# Reviewing a minibinder interface on an Aureimonas antibiotic biosynthesis monooxygenase

The binder covers a mostly helical surface on the antibiotic biosynthesis monooxygenase of an unclassified Aureimonas. One target helix presents several alanines, a glutamate, a histidine, an arginine and a threonine before running into a loop. A neighbouring helical stretch adds a phenylalanine, another arginine and a tryptophan. The binder, a miniprotein of 89 residues, lays its second and third helices across this surface.

Target sequence: MSDKVFVFAQVIPHEGKADALREALQALVAHTRTEAGFIQYDLHESTEKPDHFAFYEVWADQAALDAHAGSNFMKAHSTRTAEWVQSVSIKTYCKI

Starting binder sequence: DVEEEVDGVTITKADARALADDAGELMIELVELMLEEGSEELRKIYKEAVAELQAIADALQEEGEDPEANRAVAKALIRLIRLLKKYLQ

A model of the two together, with the target as the first chain:
């Protein structure tokens, strides 16, 4: 049994693009929850900085995360939303 | 006919997930169209599609393979894809 992978990601939109990004991120959540190896994929909005978004993710193993990150869907999503995104931070962890 | 496309065919979760990929890509296109046109109808269809995908995701997370459940999911996805394509034309 492979170890689960935990991901904390932040996505910050360009000024004026938060509503567009929020809609696209909700579509991303809906699709990602259909993927093999998905365990948890939750979208959050910062209480301190409105319109800053964060993901908490749990994947069954590294292969599942890699498949998600390299999928045709993720490529399409990233391409179509690129103009709305100021920055992305993605950090992965294993549980100790 | 959706029923004819999947009736009597063994459908795996992997088959259904391929359809979910197609639906997901169409939903991103719908977001772009909503931003261009501002249609309230398109927003409503998008929200309904998100809810449908969530229900499908829940079904796909059930343990094991159940061909009848998988066929039901595939039928729902095919209907969703056809609906989304209708609004994207």

Structures and outcomes alike come from comparing computer predictions, and none has been measured. Each trial makes one or more substitutions in the template, meaning the best design so far, and is judged against it.

## Around target H31, T34 and F38

Trial 1 changes the binder from D to E at position 21 and from Q to N at position 61, and the modelled interface improves. On helix 2, D21 hydrogen bonds to target H31. The longer E21 rests against H31 and reaches the backbone of target N72 and F73 with hydrogen bonds. On helix 3, N61 keeps the contact that Q61 makes with target F38 and adds a hydrogen bond to the backbone of target R33. Binder A20 also gains a backbone hydrogen bond with target H31.

Both substitutions keep the functional group and alter its reach, which plausibly brings each within range of the target's main chain. Their separate shares in the gain are unknown, and both enter the template.

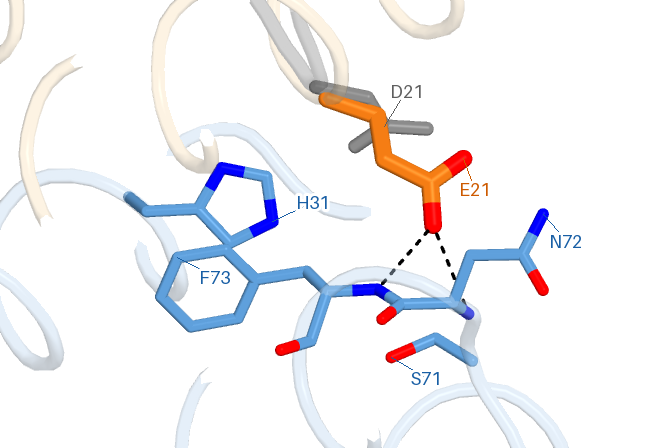
D to E at binder position 21 beside target H31, S71, N72 and F73, with the old side chain gray, the new one orange and target residues blue. Here and below, any dashes link polar atoms that lie close in one sampled model; the text goes by what most predictions agree on, which may be fewer bonds.

Trial 2 substitutes L to I at position 60, and predicted affinity is lower. Binder L60, on helix 3, sits against target T34, whereas I60 only grazes it. Elsewhere, binder E25 and Y46 pick up packing with target N72 and A27 respectively, while binder I28 loses target A76. Isoleucine branches closer to the backbone than leucine, so the likely problem is a shape that delivers less nonpolar surface to the threonine. The template keeps L60.

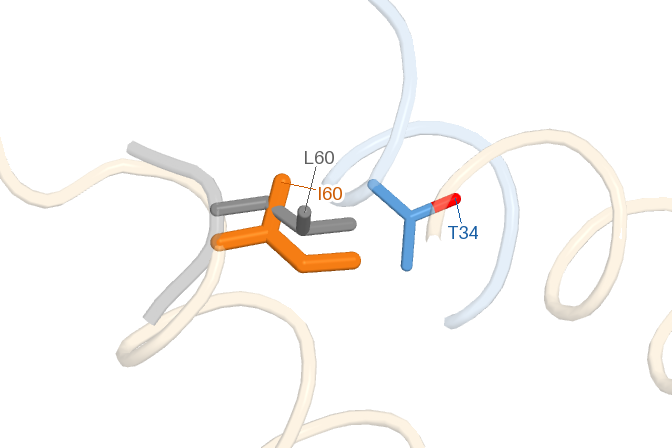
L to I at binder position 60, shown with target T34.

## Helix 3, from target E23 to T34

In trial 3, R to N at position 43 is predicted to destabilize the complex greatly. Binder R43 forms a salt bridge with target E23, while N43 finds no lasting partner on the target. Asparagine has neither the charge nor the length of arginine, and the size of the loss suggests that this ion pair is an important anchor for helix 3. R43 stays.

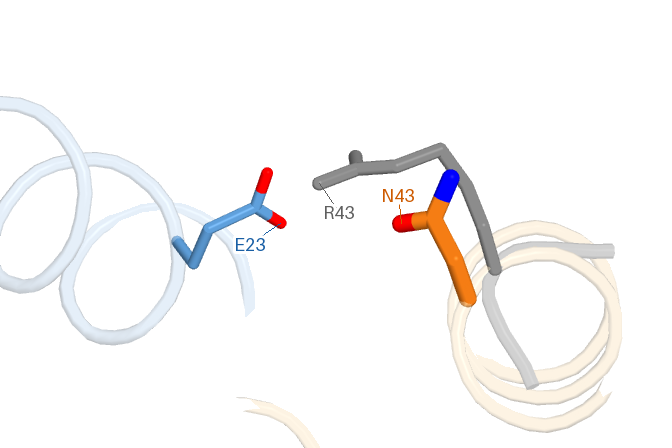
R to N at binder position 43, shown with target E23.

Trial 4 makes L to N at position 60, and the modelled interface deteriorates sharply. Where the template has L60 against target T34, the variant cannot be placed reliably on the target, so it offers no new contacts to interpret. Asparagine resembles leucine in outline but ends in a polar amide, which is probably a poor partner for the threonine's methyl group. The substitution is dropped.

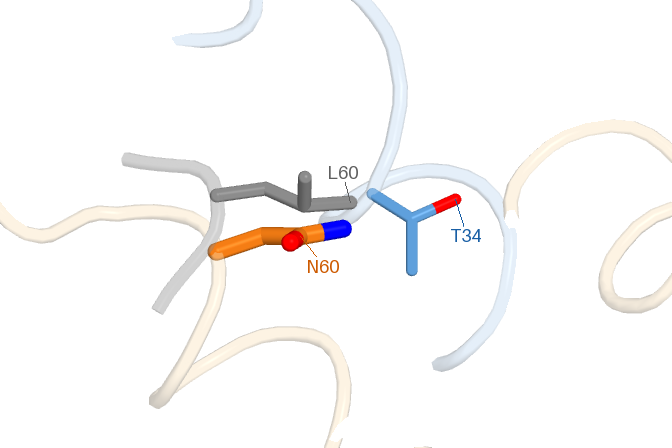
N in place of L at binder position 60, with target T34.

Trial 5 combines Y to F at position 46 with L to V at position 60, and predicted affinity is much lower. Binder Y46 hydrogen bonds to target E23, including its backbone. F46 lacks the hydroxyl and simply lies against target E23 and A27. V60 still touches target T34, but binder A57 no longer does. On helix 2, binder I28 loses target A76, and binder V31 trades target A24 for W84.

Either the missing hydrogen bonds or the shorter side chain at position 60 could be responsible, and the trial does not separate them. Neither substitution is kept.

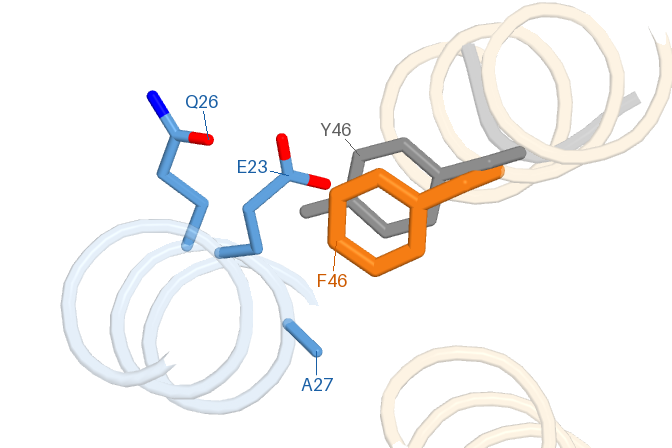
Y to F at binder position 46, with target E23, Q26 and A27.

With Y to W at position 46 in trial 6, the modelled interface deteriorates. Tryptophan still donates a hydrogen bond to target E23 and packs against E23 and A27, and binder V31 gains contact with target W84. What disappears is the tyrosine's bond to the E23 backbone. Phenylalanine also lacks that bond, which suggests that the position of the hydroxyl matters more than added aromatic surface. The template retains Y46.

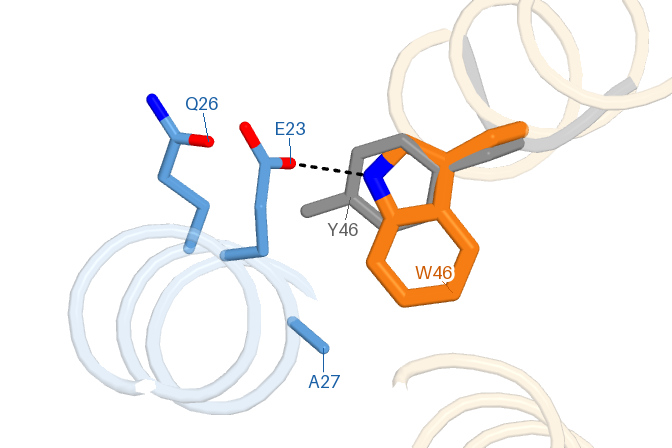
Y to W at binder position 46, with target E23, Q26 and A27.

## The flanks at target R33 and R80

Trial 7 pairs E to H at position 25 with A to Y at position 57, and together they are predicted to destabilize the complex severely. In the template, E25 lies on target F73, and A57 fits against target R33 and T34. The variant has no dependable binding arrangement. A tyrosine ring may well be too large for the space that alanine occupies, although a penalty from the histidine cannot be excluded. Both substitutions are discarded.

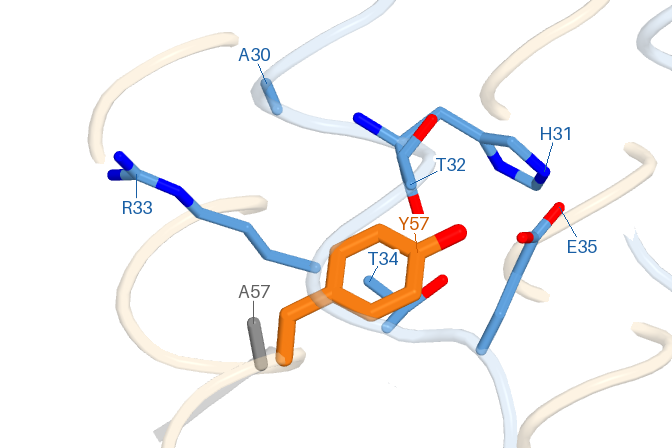
A to Y at binder position 57, with the variant laid onto the template's pose beside target A30, H31, T32, R33, T34 and E35.

Trial 8 introduces E to S at position 29, and predicted affinity falls. Binder E29, on helix 2, makes a salt bridge with target R80, and S29 makes a hydrogen bond to the same residue. The partner is preserved, but a neutral hydroxyl presumably attracts the arginine less than a carboxylate does. E29 remains in the template.

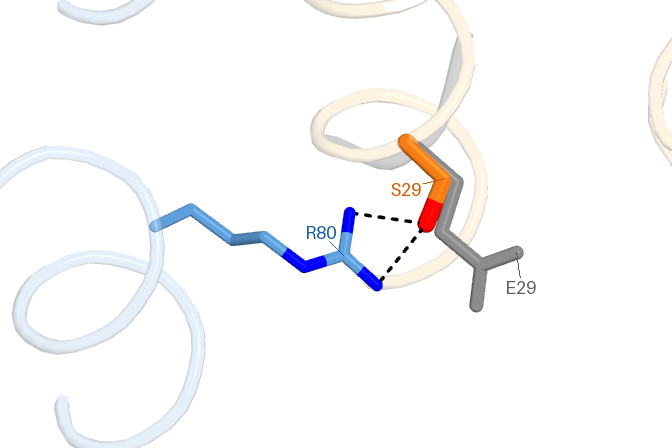
E to S at binder position 29, shown with target R80.

Trial 9, N to S at position 61, gives a poorer modelled interface. Binder N61 hydrogen bonds to the backbone of target R33 and leans on target F38. Serine loses the bond and hardly reaches the ring, so it seems too short for either job. This supports a real role for asparagine, though it does not show how much of the gain in trial 1 belongs to it. N61 is retained.

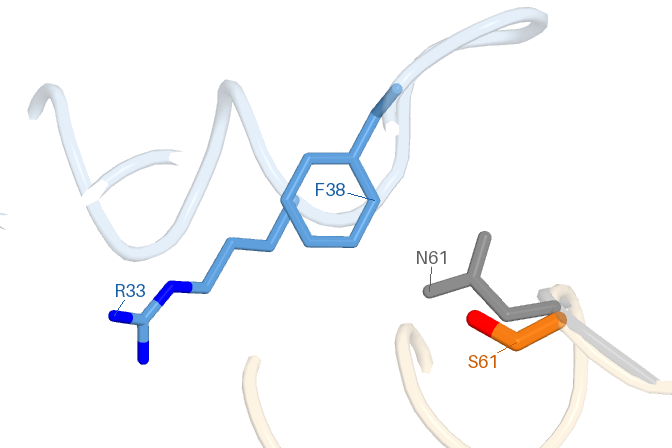
N to S at binder position 61, with target R33 and F38.

In trial 10, E to W at position 32 is predicted to destabilize the complex. Binder E32, on helix 2, both packs against target R80 and forms a salt bridge with it. W32 keeps the packing and extends it to target W84, but carries no charge. On this template, the extra aromatic contact apparently fails to repay the lost ion pair, and E32 stays.

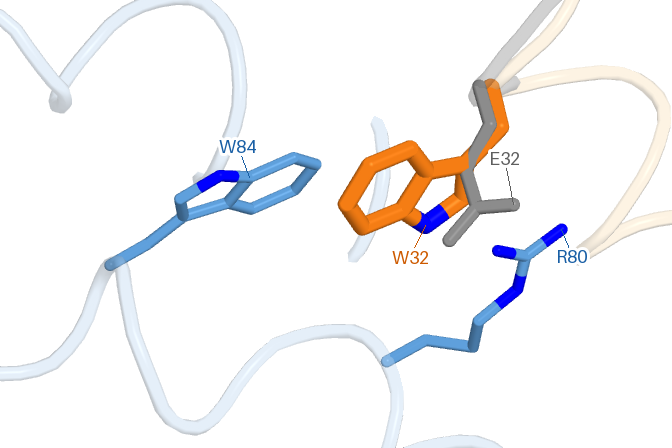
E to W at binder position 32, with target R80 and W84.

## The patch around target N72 and F73

Trial 11 makes E to I at position 25, and predicted affinity is much higher. Binder E25 lies on target F73 without a salt bridge to make use of its charge. I25 covers target N72, F73 and A76. A reasonable inference is that this patch prefers a hydrocarbon side chain, which can shield the ring and the alanine without the cost of drawing a carboxylate out of water.

Contacts also shift along helix 2. Binder I28 exchanges target A76 for A24, and binder V31 gains target A20 and W84. Binder L35 leaves W84, and the backbone hydrogen bond between binder A20 and target H31 is lost. I25 joins E21 and N61 in the template.

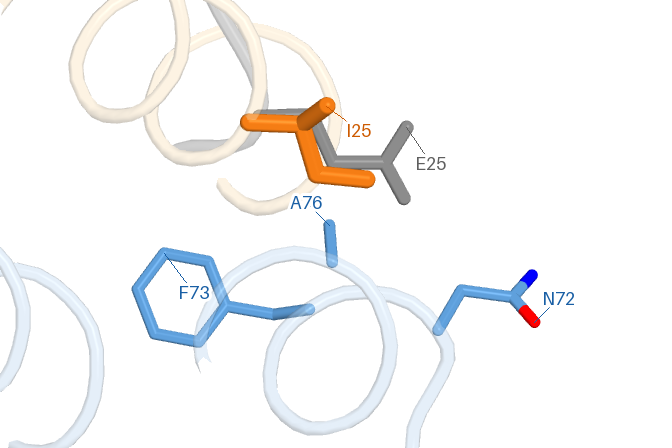
E to I at binder position 25, with target N72, F73 and A76.

Trial 12 brings together E to M at position 21 and A to I at position 57, and the modelled interface deteriorates greatly. Binder E21 touches target H31, N72 and F73 and bonds to the backbone of the latter two, while binder A57 sits against target R33 and T34. The variant's placement is too uncertain to read contacts from. Methionine cannot reproduce the glutamate's hydrogen bonding, and isoleucine may crowd the alanine's site, so either could be the cause. The template is unchanged.

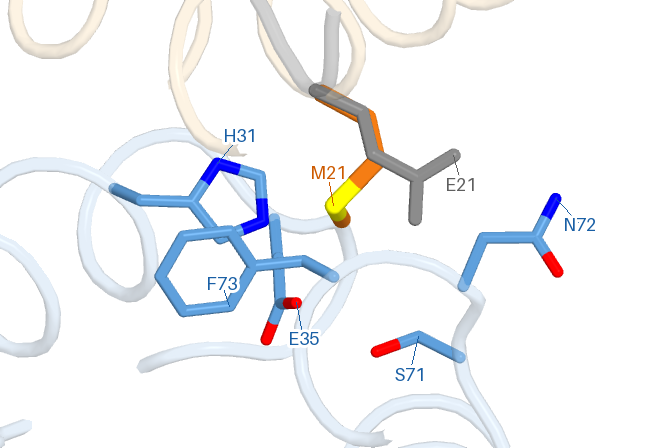
E to M at binder position 21, with the variant superimposed on the template's pose near target H31, E35, S71, N72 and F73.

## The two ends of helix 2

Trial 13 applies E to W at position 32 to the template that now carries I25, and predicted affinity is essentially unchanged. Here binder E32 pairs with target R80 and touches W84, but it also lies near the negative charge of target E83. W32 packs against R80 and W84. Around it, binder I28 moves from target A24 to A76, binder V31 leaves target A20 and W84 for E23, and binder L35 regains W84.

Removing the glutamate may now relieve a repulsion as well as break a salt bridge, which would explain the difference from trial 10. With no advantage for tryptophan, the template keeps E32.

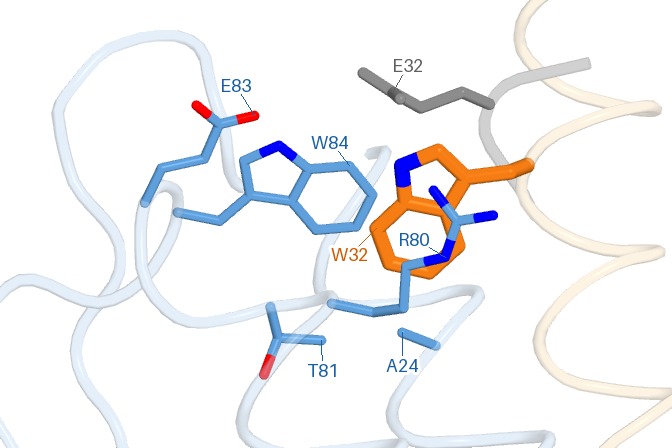
E to W at binder position 32, with target A24, R80, T81, E83 and W84.

Trial 14 combines R to K at position 17 with A to N at position 57, and predicted affinity drops steeply. Binder R17 hydrogen bonds to the backbone of target T34 and lies along target loop residues E35 and A36. Binder A57 meets target R33 and T34 close by. No trustworthy arrangement emerges for the variant, and neither substitution is carried forward.

Lysine keeps the charge but has less reach and lacks arginine's flat hydrogen bonding group. Meanwhile, tyrosine, isoleucine and asparagine at position 57 all accompany large losses, which points to a tight space. Each comes with a second substitution, so that reading is tentative.

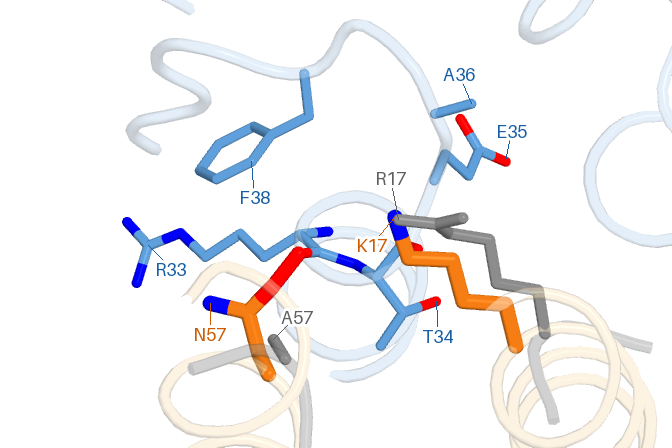
A to N at binder position 57 and R to K at position 17, with target R33, T34, E35, A36 and F38.

## Between target A20, A24 and W84

In trial 15, V to A at position 31 and M to I at position 34 are predicted to destabilize the complex strongly. Binder V31 nestles among target A20, A24 and W84, whereas A31 only brushes target R80. Binder M34 rests on target E23, but I34 has no consistent contact. The salt bridge from binder K47 to target E23 also goes. Binder I28 shifts from target A24 to A76, and binder E32 is no longer close to target E83.

Lost nonpolar packing and a looser hold on E23 probably both contribute, though the blame cannot be divided between the substitutions. Both are left out.

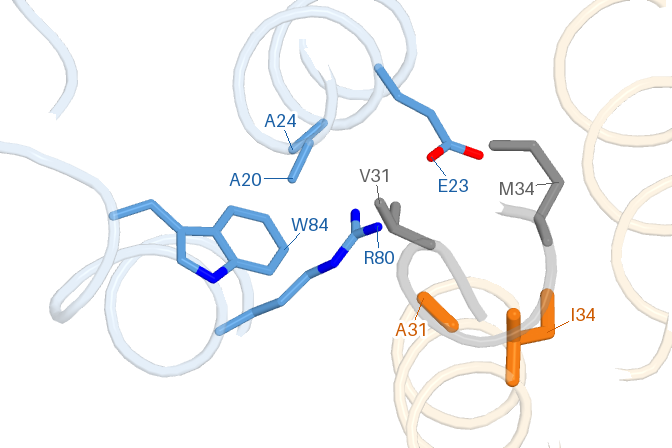
V to A at binder position 31 and M to I at position 34, with target A20, E23, A24, R80 and W84.

Trial 16 makes L to F at position 35 and L to I at position 53, and the modelled interface holds about level. Binder L35 touches target A20, and F35 spreads over target D19, A20 and E23. On helix 3, I53 meets target A30 just as L53 does. Binder E29 gains packing with target R80, and binder V31 and Y46 with target E23, while I28 loses target A24 and V31 loses target A20.

The ring's new neighbours are acidic and may offer it little, or the two substitutions may offset each other. The template keeps both leucines.

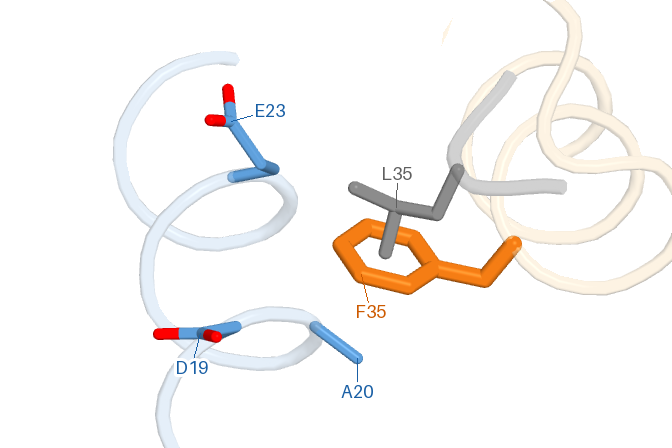
L to F at binder position 35, with target D19, A20 and E23.

Trial 17, V to L at position 31, is predicted to stabilize the complex. L31 keeps the valine's contacts with target A24 and W84 and gives up target A20. Binder M27 now meets target A27, binder L35 meets target W84, and binder I28 moves from target A24 to A76. Packing is lost between binder E21 and target H31, and between binder I25 and target A76.

These exchanges do not clearly explain the gain. Leucine may fill the space beside W84 more fully, which would fit the poor contact made by alanine in trial 15. L31 is adopted.

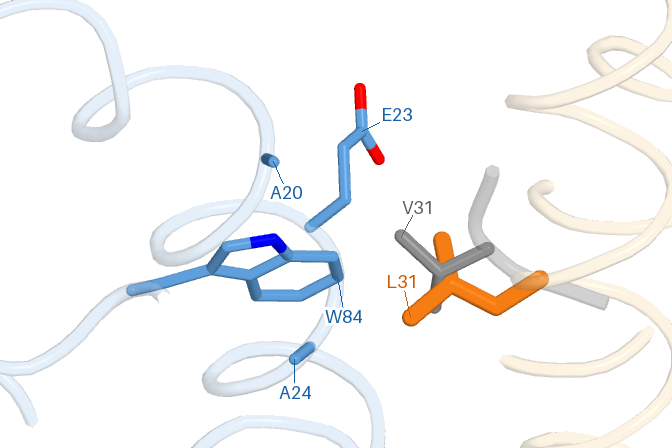
V to L at binder position 31, with target A20, E23, A24 and W84.

## The whole interface

The best design overall is the one from trial 17. It carries D to E at position 21, E to I at position 25, V to L at position 31 and Q to N at position 61. Its predicted affinity is far higher than that of the starting design, and its interface is modelled with confidence.

Final binder sequence: DVEEEVDGVTITKADARALAEDAGILMIELLELMLEEGSEELRKIYKEAVAELQAIADALNEEGEDPEANRAVAKALIRLIRLLKKYLQ

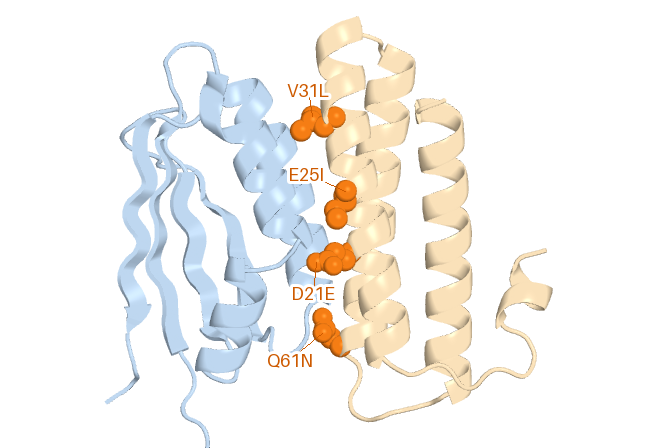
The whole final complex, with the target pale blue, the binder pale orange and the side chains that differ from the start as orange spheres.

On binder helix 2, the predictions favor nonpolar side chains facing the target's aromatic residues and alanines. Isoleucine at position 25, against target N72 and F73, gives the largest predicted gain. Leucine at position 31 suits target A24 and W84, and binder I28, never varied, spans the surface between them. Acidic residues at positions 29 and 32 suit target R80, although their value appears to depend on context and neither salt bridge is present in the final model.

The favored polar residues are those with the right charge and reach. Target E23 is held by binder R43, K47 and Y46, with single substitutions supporting the arginine and the tyrosine. Binder E21, N61 and R17 hydrogen bond to the target's backbone. Beside target T34, the models prefer leucine at binder position 60 and probably a residue as small as alanine at position 57.

The predictions argue against removing the charge at position 43, replacing the tyrosine at 46, shortening 61 to serine, or putting a polar or beta-branched residue at 60. Enlarging position 57 and shrinking position 31 also look unfavorable, though that evidence comes only from paired substitutions.